# Mutating a nanobody against a PUA-like RNA-binding domain

The target is the rRNA small subunit methyltransferase F RNA-binding PUA-like domain-containing protein from a candidate division WOR-3 bacterium.

Target sequence: MVEKILKEIKNRFGIPEEVFTNWKLVLAGDLWIMSDEAYAFPIKNFSRRGIRLVRVYRDGYKLTTAGIQIFGKYATRNVLEISPEQVEDYLEGKDLFMNSSNVENGQVIVKCGDDYLGSGLYVNGKIKNQLPKGRRWY

Starting nanobody, numbered sequentially along the chain: QVQLVESGGGLVQPGGSLRLSCVDSRSFFSGLIKNWYRQAPGKERELVAALKYGGTTKYADSVKGRFTISRDNAKNTVYLQMRDLKPEDTAVYYCNLYNALLREESPWGQGTQVTVSS

This is the structural model for those sequences.
Amino acid sequence: MVEKILKEIKNRFGIPEEVFTNWKLVLAGDLWIMSDEAYAFPIKNFSRRGIRLVRVYRDGYKLTTAGIQIFGKYATRNVLEISPEQVEDYLEGKDLFMNSSNVENGQVIVKCGDDYLGSGLYVNGKIKNQLPKGRRWY
Amino acid sequence: QVQLVESGGGLVQPGGSLRLSCVDSRSFFSGLIKNWYRQAPGKERELVAALKYGGTTKYADSVKGRFTISRDNAKNTVYLQMRDLKPEDTAVYYCNLYNALLREESPWGQGTQVTVSS
Repeated sequence: MVEKILKEIKNRFGIPEEVFTNWKLVLAGDLWIMSDEAYAFPIKNFSRRGIRLVRVYRDGYKLTTAGIQIFGKYATRNVLEISPEQVEDYLEGKDLFMNSSNVENGQVIVKCGDDYLGSGLYVNGKIKNQLPKGRRWY
Repeated sequence: QVQLVESGGGLVQPGGSLRLSCVDSRSFFSGLIKNWYRQAPGKERELVAALKYGGTTKYADSVKGRFTISRDNAKNTVYLQMRDLKPEDTAVYYCNLYNALLREESPWGQGTQVTVSS
């Protein structure tokens, strides 16, 4: 159910459920988000109508990279600042070593300044990179 | 749908200044590289300026020291401040948004003409 998913995202990241009220949410395997215009003109390819906001797994929910880039600015928990130099390593698919103790193990939102980049998996002082084949997308 | 609207071009004398603007009415994404390109008649489109993640900038050698890229997040607007304009800066200028994490770039807009008359 959409309400359960939004509550889980709020519990993990502190993103208020109210930030989604001006959007259309569609549960079709994963949770999708789209504008009123995109919802009113349905086409069969959801990637052309909106973005995947949350991946739904049997045992949990993960906020997507696109979801973080749009809504990460509203997060108050489990957000990790990285330096511009660390951004380059992150984009290259490298793990990042961090001295932060203010995040919980599990999914974190990675930011640099005003740029909310995507997710990482934080485990005991290390952000495990989850970008697939970033260097080979050329 | 992403809609980029470039503006601020015009006719200017050598040594003059212009400020180009690019408004993205759907710029809900943070984490985008903002680029300015230009294309002169008979030439290929070339990168002029980029505003990269965390605020780092990059400029073509031909404009370094004369052009400044910036943004206003409240207005979803990217700027290119051009100073000390030269006839060789004459071109159509385009903005472009690139999401390196999703490997997505915006469609090209109509651009804005800059003409530096000698």

All structures and mutation effects described here are computational predictions, not measurements.

## 1. R103M

R103M, in CDR3 of the starting template, is predicted to diminish binding sharply. The binder's Arg103 only grazes the target's Trp137, yet with methionine there the nanobody cannot be placed reliably. The mutation removes a positive charge, but so faint a contact does not explain so large a loss.

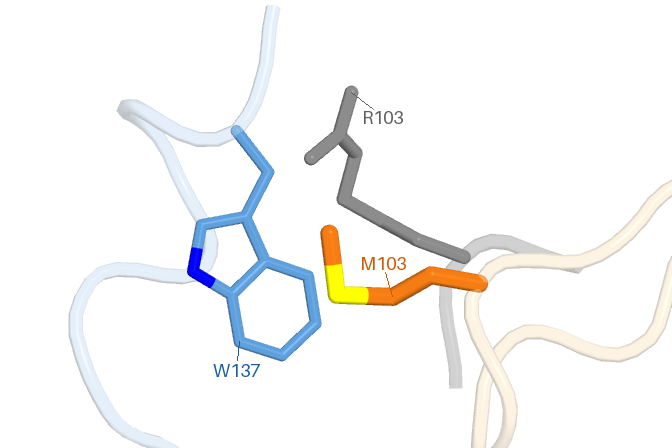
R103M near target Trp137, with the variant laid onto the template's pose, the old side chain in gray, the new one in orange and the target in blue. These views use one predicted model apiece and draw its polar contacts as dashes; the text follows the consensus of the predictions, so the two can differ.

## 2. Y53F/L102T/R103Q

With Y53F in CDR2 and L102T/R103Q in CDR3, the modelled interface deteriorates severely. In the template, Tyr53 lies against the target's Val87, Leu91, Asp115 and Leu117, while Leu102 covers the target's helical Thr65 and Ala66. The variant gives up a hydroxyl, some nonpolar bulk and a charge at once. It has no dependable pose, and the blame cannot be divided.

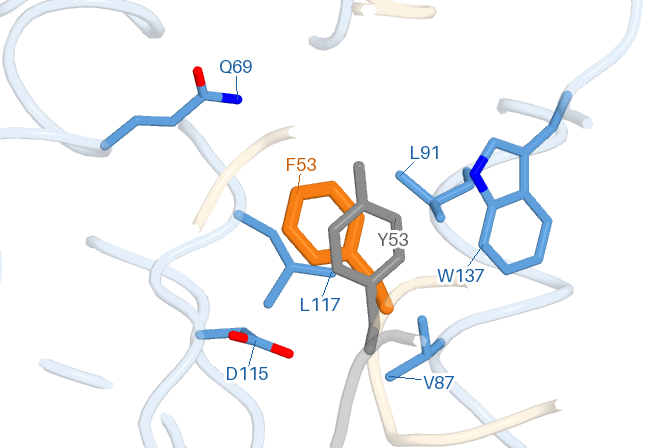
Y53F among target Val87, Leu91, Asp115 and Leu117.

## 3. F29S

The CDR1 mutation F29S makes a far poorer predicted binder. The nanobody's Phe29 rests on a helical patch of the target formed by Ala66, Gln69 and Ile70. Serine is probably too small and polar to cover that surface, and no convincing complex emerges.

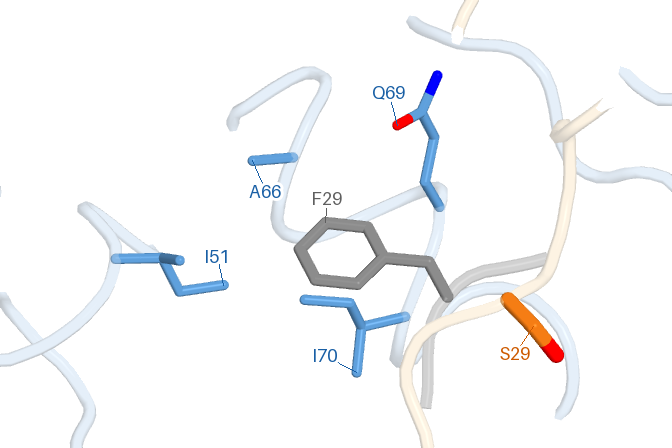
F29S beside target Ile51, Ala66, Gln69 and Ile70.

## 4. L101W

L101W, in CDR3, is predicted to boost binding. The binder's Leu101 sits among the target's Tyr90, Leu91, Leu117 and Leu131. Tryptophan keeps most of these neighbours, reaches the target's Thr65, Val110 and Gly118, and hydrogen-bonds to the backbone of its Ser119.

The larger ring seems to fill this mostly hydrophobic site better, and it offers a side-chain NH that leucine lacks. That apparently outweighs losing the contacts of binder Tyr53 with target Asp115 and binder Leu102 with target Ala66. This variant becomes the template.

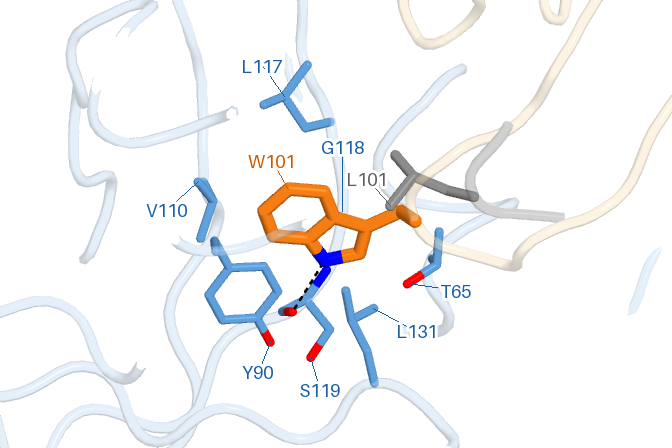
L101W surrounded by target Thr65, Tyr90, Val110, Leu117, Gly118 and Ser119.

## 5. F28Y/T57A/R103G

F28Y/T57A/R103G, with a mutation in each CDR, is expected to hurt. The binder's Tyr28 touches target Gln69 as well as Ile70, which phenylalanine already reaches. Position 57 has no lasting contact before or after. Glycine at 103 gives up the arginine's contact with target Leu131 and its hydrogen bond to the backbone of target Gly134. This variant alone cannot show which change is responsible.

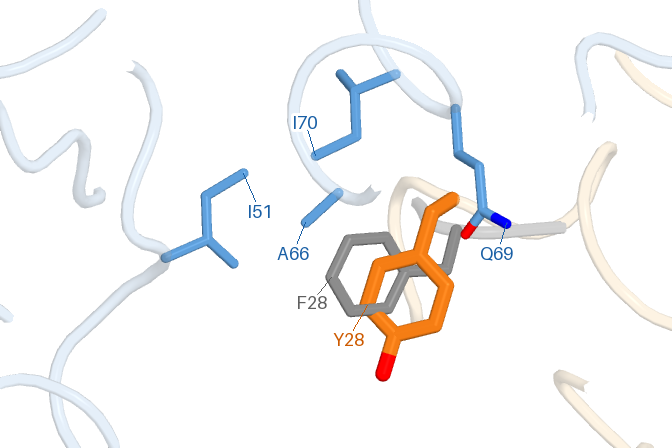
F28Y near target Ile51, Ala66, Gln69 and Ile70.

## 6. S27M/G54M/W101L

The modelled interface deteriorates drastically with S27M/G54M/W101L, and the nanobody's placement becomes uncertain. In the template, Ser27 of CDR1 brushes target Ile70, and the backbone of Gly54 in CDR2 hydrogen-bonds to target Asp115. Returning to leucine at 101 removes the ring gained in variant 4. A methionine at 54 may also strain a loop shaped around glycine, although neither effect is isolated here.

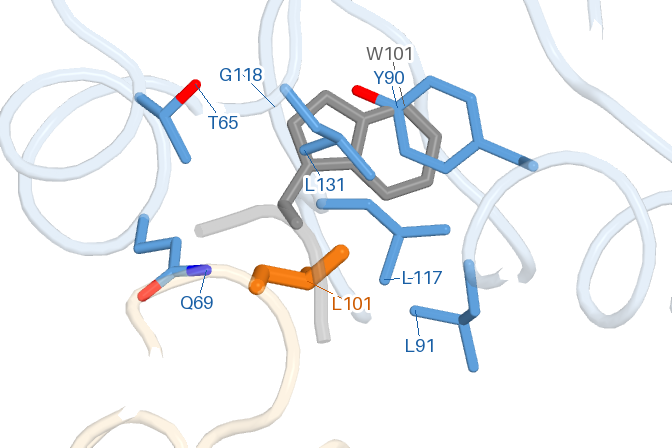
W101L among target Thr65, Tyr90, Leu91, Leu117 and Leu131.

## 7. Y98E

Y98E, in CDR3, leaves predicted binding about the same. The binder's Tyr98 leans on target Trp137, whereas glutamate only skims that residue and the adjacent Tyr138. New contacts of binder Phe28 with target Trp23 and binder Arg103 with target Arg135 may compensate. The template keeps its tyrosine.

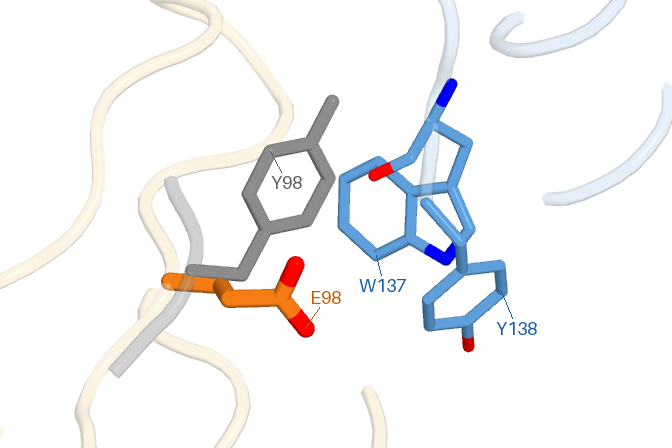
Y98E next to target Trp137 and Tyr138.

## 8. F28Y/K52V/R103G

F28Y/K52V/R103G gives a better predicted binder and becomes the template. In CDR2, Lys52 forms a salt bridge with target Glu88, while valine instead lies against target Tyr138 and the binder's Lys58 takes over the bridge. Binder Tyr28 again adds target Gln69, and Gly103 just grazes target Pro132. Elsewhere, the backbone of binder Gly31 bonds to target Gln69 and binder Tyr98 meets target Arg135, though Trp101 loses target Leu91.

Variant 5 shares both F28Y/R103G and the same parent, so the difference comes from adding K52V, keeping Thr57, or both. Plausibly, a nonpolar residue at 52 suits the target's aromatic C-terminus.

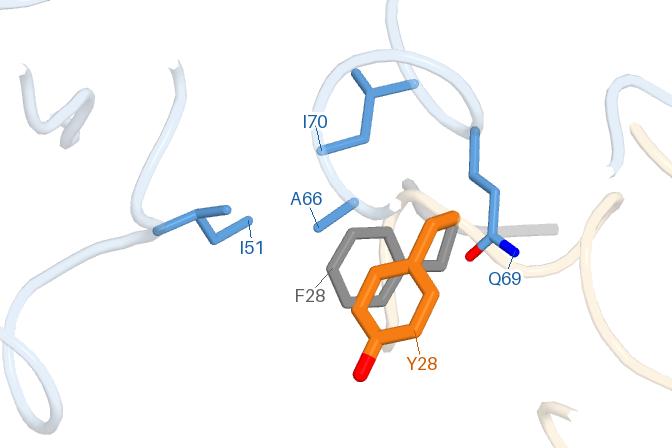
F28Y with target Ile51, Ala66, Gln69 and Ile70.

## 9. Y28H/N99F

Y28H/N99F is expected to hurt badly. Both template residues engage target Gln69, Tyr28 by packing and Asn99 of CDR3 through a hydrogen bond. A phenylalanine side chain cannot make that bond and needs more room. This may be why no reliable pose is found, but the histidine could contribute too.

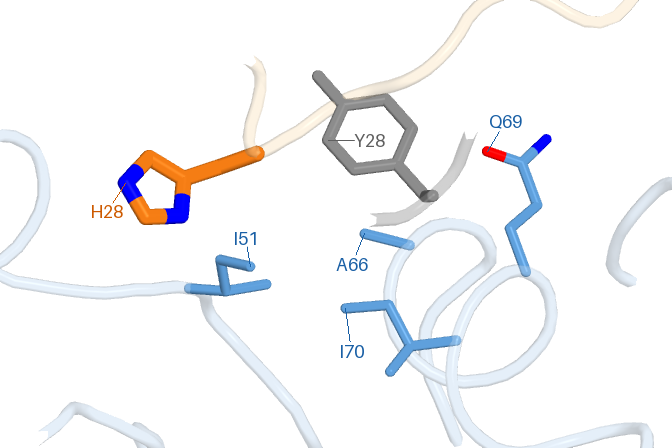
Y28H laid onto the template's pose, near target Gln69 and Ile70.

## 10. Y28F

The reversion Y28F is expected neither to help nor to hurt. Phenylalanine keeps target Ile70 but lets go of target Gln69, and binder Trp101 no longer packs against target Ser119. The hydroxyl therefore seems dispensable, making F28Y an unlikely source of the gain in variant 8. Tyr28 stays in the template.

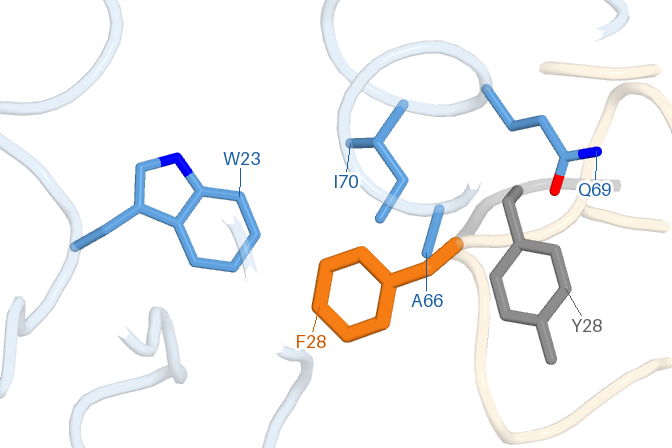
Y28F beside target Trp23, Ala66, Gln69 and Ile70.

## 11. V52L

With V52L, the modelled interface holds steady. The binder's valine contacts target Tyr138, and the longer leucine contacts target Trp137 instead. Either aliphatic side chain appears able to find an aromatic partner here. The template retains Val52.

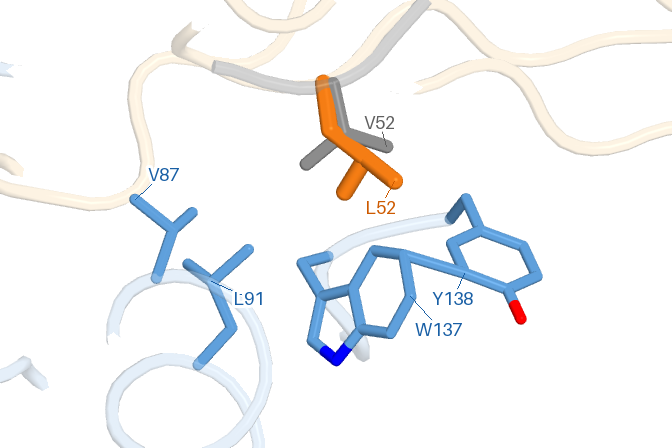
V52L near target Val87, Leu91, Trp137 and Tyr138.

## 12. Y98F

Y98F yields a comparable predicted binder and is not carried forward. Like tyrosine, phenylalanine lies against the target's Arg135 and Trp137, and it also touches Arg136 between them. Meanwhile, binder Tyr28 loses target Gln69. The hydroxyl at 98 seems to contribute little.

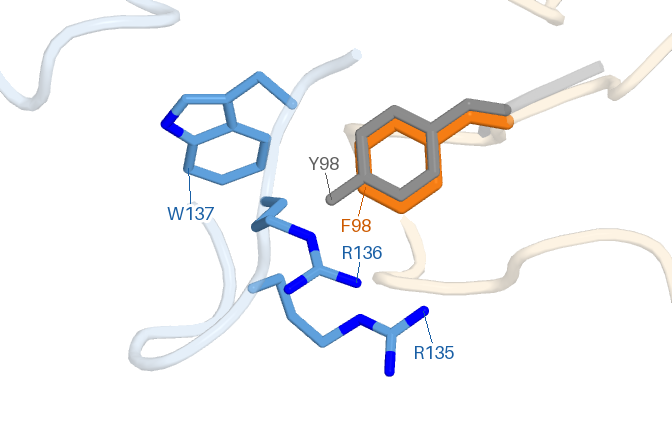
Y98F alongside target Arg135, Arg136 and Trp137.

## 13. T56R/W101F

T56R/W101F is predicted to diminish binding greatly. In CDR2, Thr56 scarcely reaches the target's Pro84 and Glu88, and arginine gains a salt bridge with the latter. Phenylalanine at 101 keeps the target's Thr65, Tyr90, Leu117 and Leu131 but loses its Val110, Gly118 and Ser119, including the backbone hydrogen bond. Given variant 4, the missing indole is the likelier cause, although T56R is not tested alone.

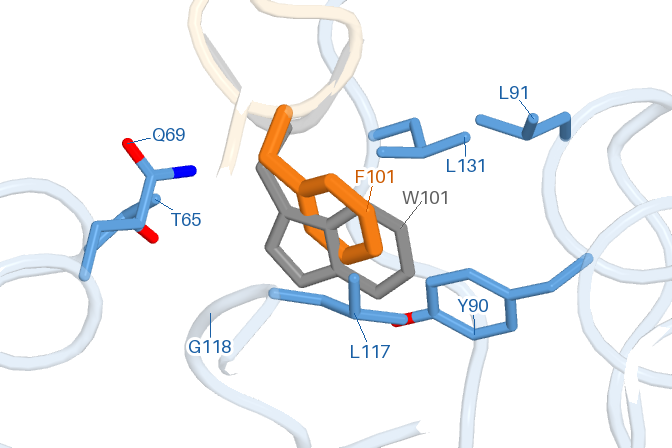
W101F among target Thr65, Tyr90, Leu117, Gly118 and Leu131.

## 14. S27T/Y53E/Y98R

S27T/Y53E/Y98R produces a much poorer predicted binder, with no trustworthy pose. In the template, Ser27 touches target Ile70, Tyr53 covers target Val87 and Leu117, and Tyr98 meets target Arg135 and Trp137. Placing glutamate against the nonpolar patch under position 53 is probably costly, but the other mutations may share the blame.

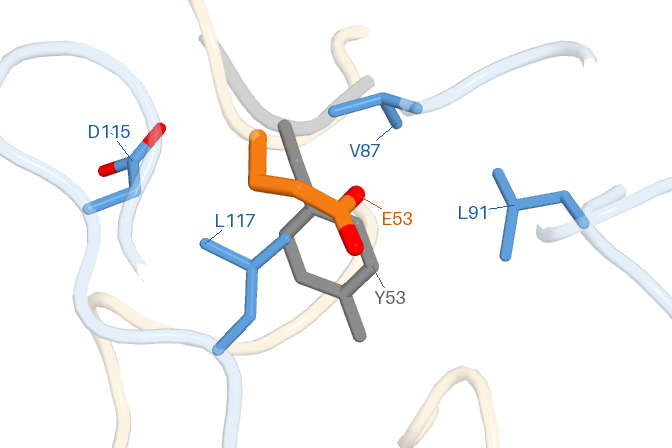
Y53E laid onto the template's pose, with target Val87, Leu91, Asp115 and Leu117.

## 15. N96Q/A100G/W101T

Under the CDR3 mutations N96Q/A100G/W101T, the modelled interface deteriorates steeply. Binder position 96 has no stable contact either way, and position 100 touches the target only lightly. Threonine at 101 keeps the target's Thr65 and Leu131 and bonds to the backbone of its Leu117, but abandons the rest of the tryptophan's site.

The pose shifts. Binder Tyr28 and Gly31 lose target Gln69 and binder Ile33 loses target Trp137, while Tyr53 gains target Asp115. This fits an anchoring role for Trp101, without proving it.

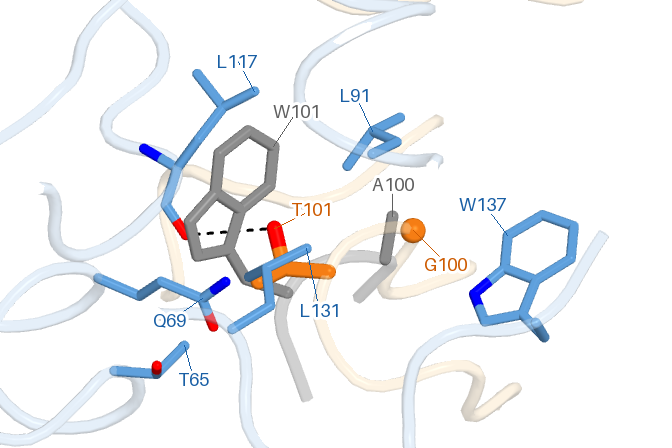
W101T and A100G near target Thr65, Leu91, Leu117 and Leu131, with the template laid onto the variant's pose.

## 16. L32F/Y98K

With L32F/Y98K, the modelled interface improves, and the variant becomes the template. Lysine at 98 preserves the contact with target Trp137 and adds a hydrogen bond to the backbone of target Arg136. Its chemistry suits both jobs, since its hydrocarbon stem can lie along a ring while its amine reaches a carbonyl. Position 32, in CDR1, makes no persistent contact with either side chain, but it could influence loop shape, so neither mutation earns sole credit.

The binder's Asn35 also gains a bond to the backbone of target Trp137, Ala100 settles against the same residue, and Leu102 regains target Ala66. In exchange, binder Tyr28 and Gly31 release target Gln69, and binder Glu105 loses its salt bridge with target Arg135.

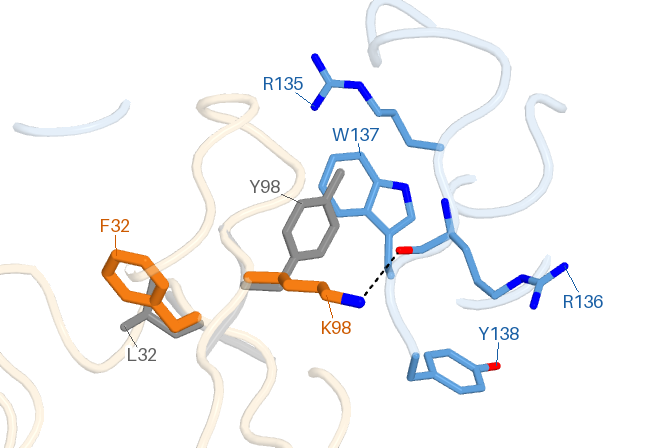
Y98K and L32F with target Arg135, Arg136, Trp137 and Tyr138.

## 17. N35Y

N35Y, in CDR1, is predicted to diminish binding. Like asparagine, tyrosine bonds to the backbone of target Trp137 and touches target Tyr138, and it adds packing against Trp137. The backbone of binder Gly103 gains a bond to target Arg135, while binder Ala50 loses target Tyr138. Crowding by the larger ring is possible, but the contacts do not clearly explain the decline. Asn35 stays.

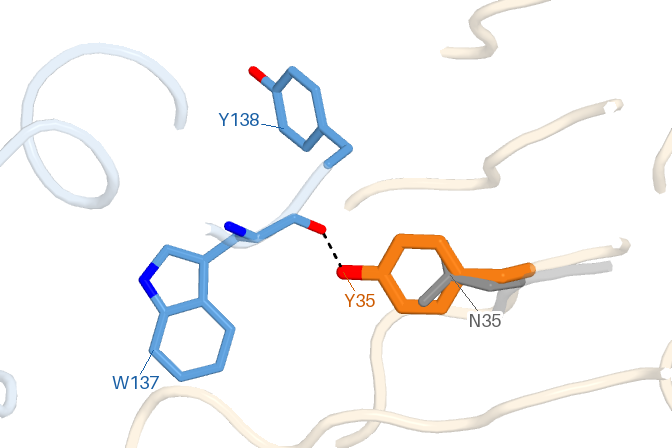
N35Y beside target Trp137 and Tyr138.

## The resulting design

The best design is variant 16, which carries F28Y/L32F/K52V/Y98K/L101W/R103G. It is a far better predicted binder than the starting nanobody, and its interface is modelled with confidence.

Final sequence: QVQLVESGGGLVQPGGSLRLSCVDSRSYFSGFIKNWYRQAPGKERELVAALVYGGTTKYADSVKGRFTISRDNAKNTVYLQMRDLKPEDTAVYYCNLKNAWLGEESPWGQGTQVTVSS

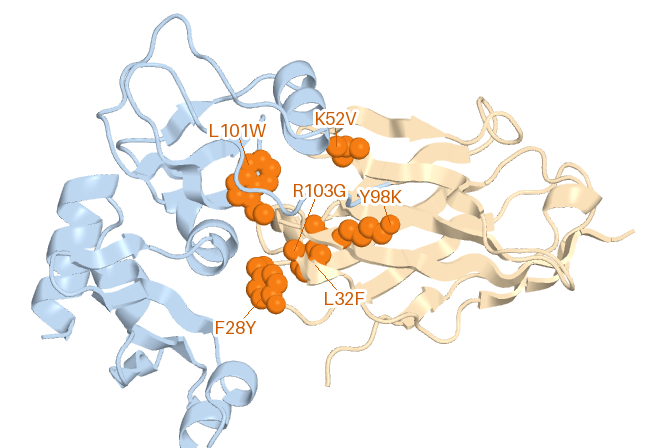
The whole final complex, with the target in pale blue, the binder in pale orange and the side chains that differ from the start as orange spheres.

## What this target wants from a binder

The predictions most clearly favor tryptophan at binder position 101, where it occupies the site lined by the target's Tyr90, Val110, Leu117 and Leu131 and bonds to the backbone of its Ser119. Leucine does less well, and every variant that replaces the tryptophan fares far worse, though each carries other mutations.

Along the target's Thr65 to Ile70, the favored designs have tyrosine or phenylalanine at 28 and keep Phe29, Asn99 and Leu102. They also keep Tyr53 over target Val87 and Leu117, Gly54 and framework Arg71 at target Asp115, and Lys58 at target Glu88. Of these retained residues, only Phe29 is tested alone, and only in the starting design.

At the target's C-terminal Arg136, Trp137 and Tyr138, the predictions favor valine or leucine at binder position 52 and asparagine over tyrosine at 35. Position 98 tolerates varied chemistry, and does best as lysine accompanied by Phe32.

The predictions argue against serine at 29 and, less directly, against a negative charge at 53 or bulky residues at 54 and 99. Position 103 calls for caution, since methionine is expected to hurt badly in the starting design while glycine is accommodated in the final one.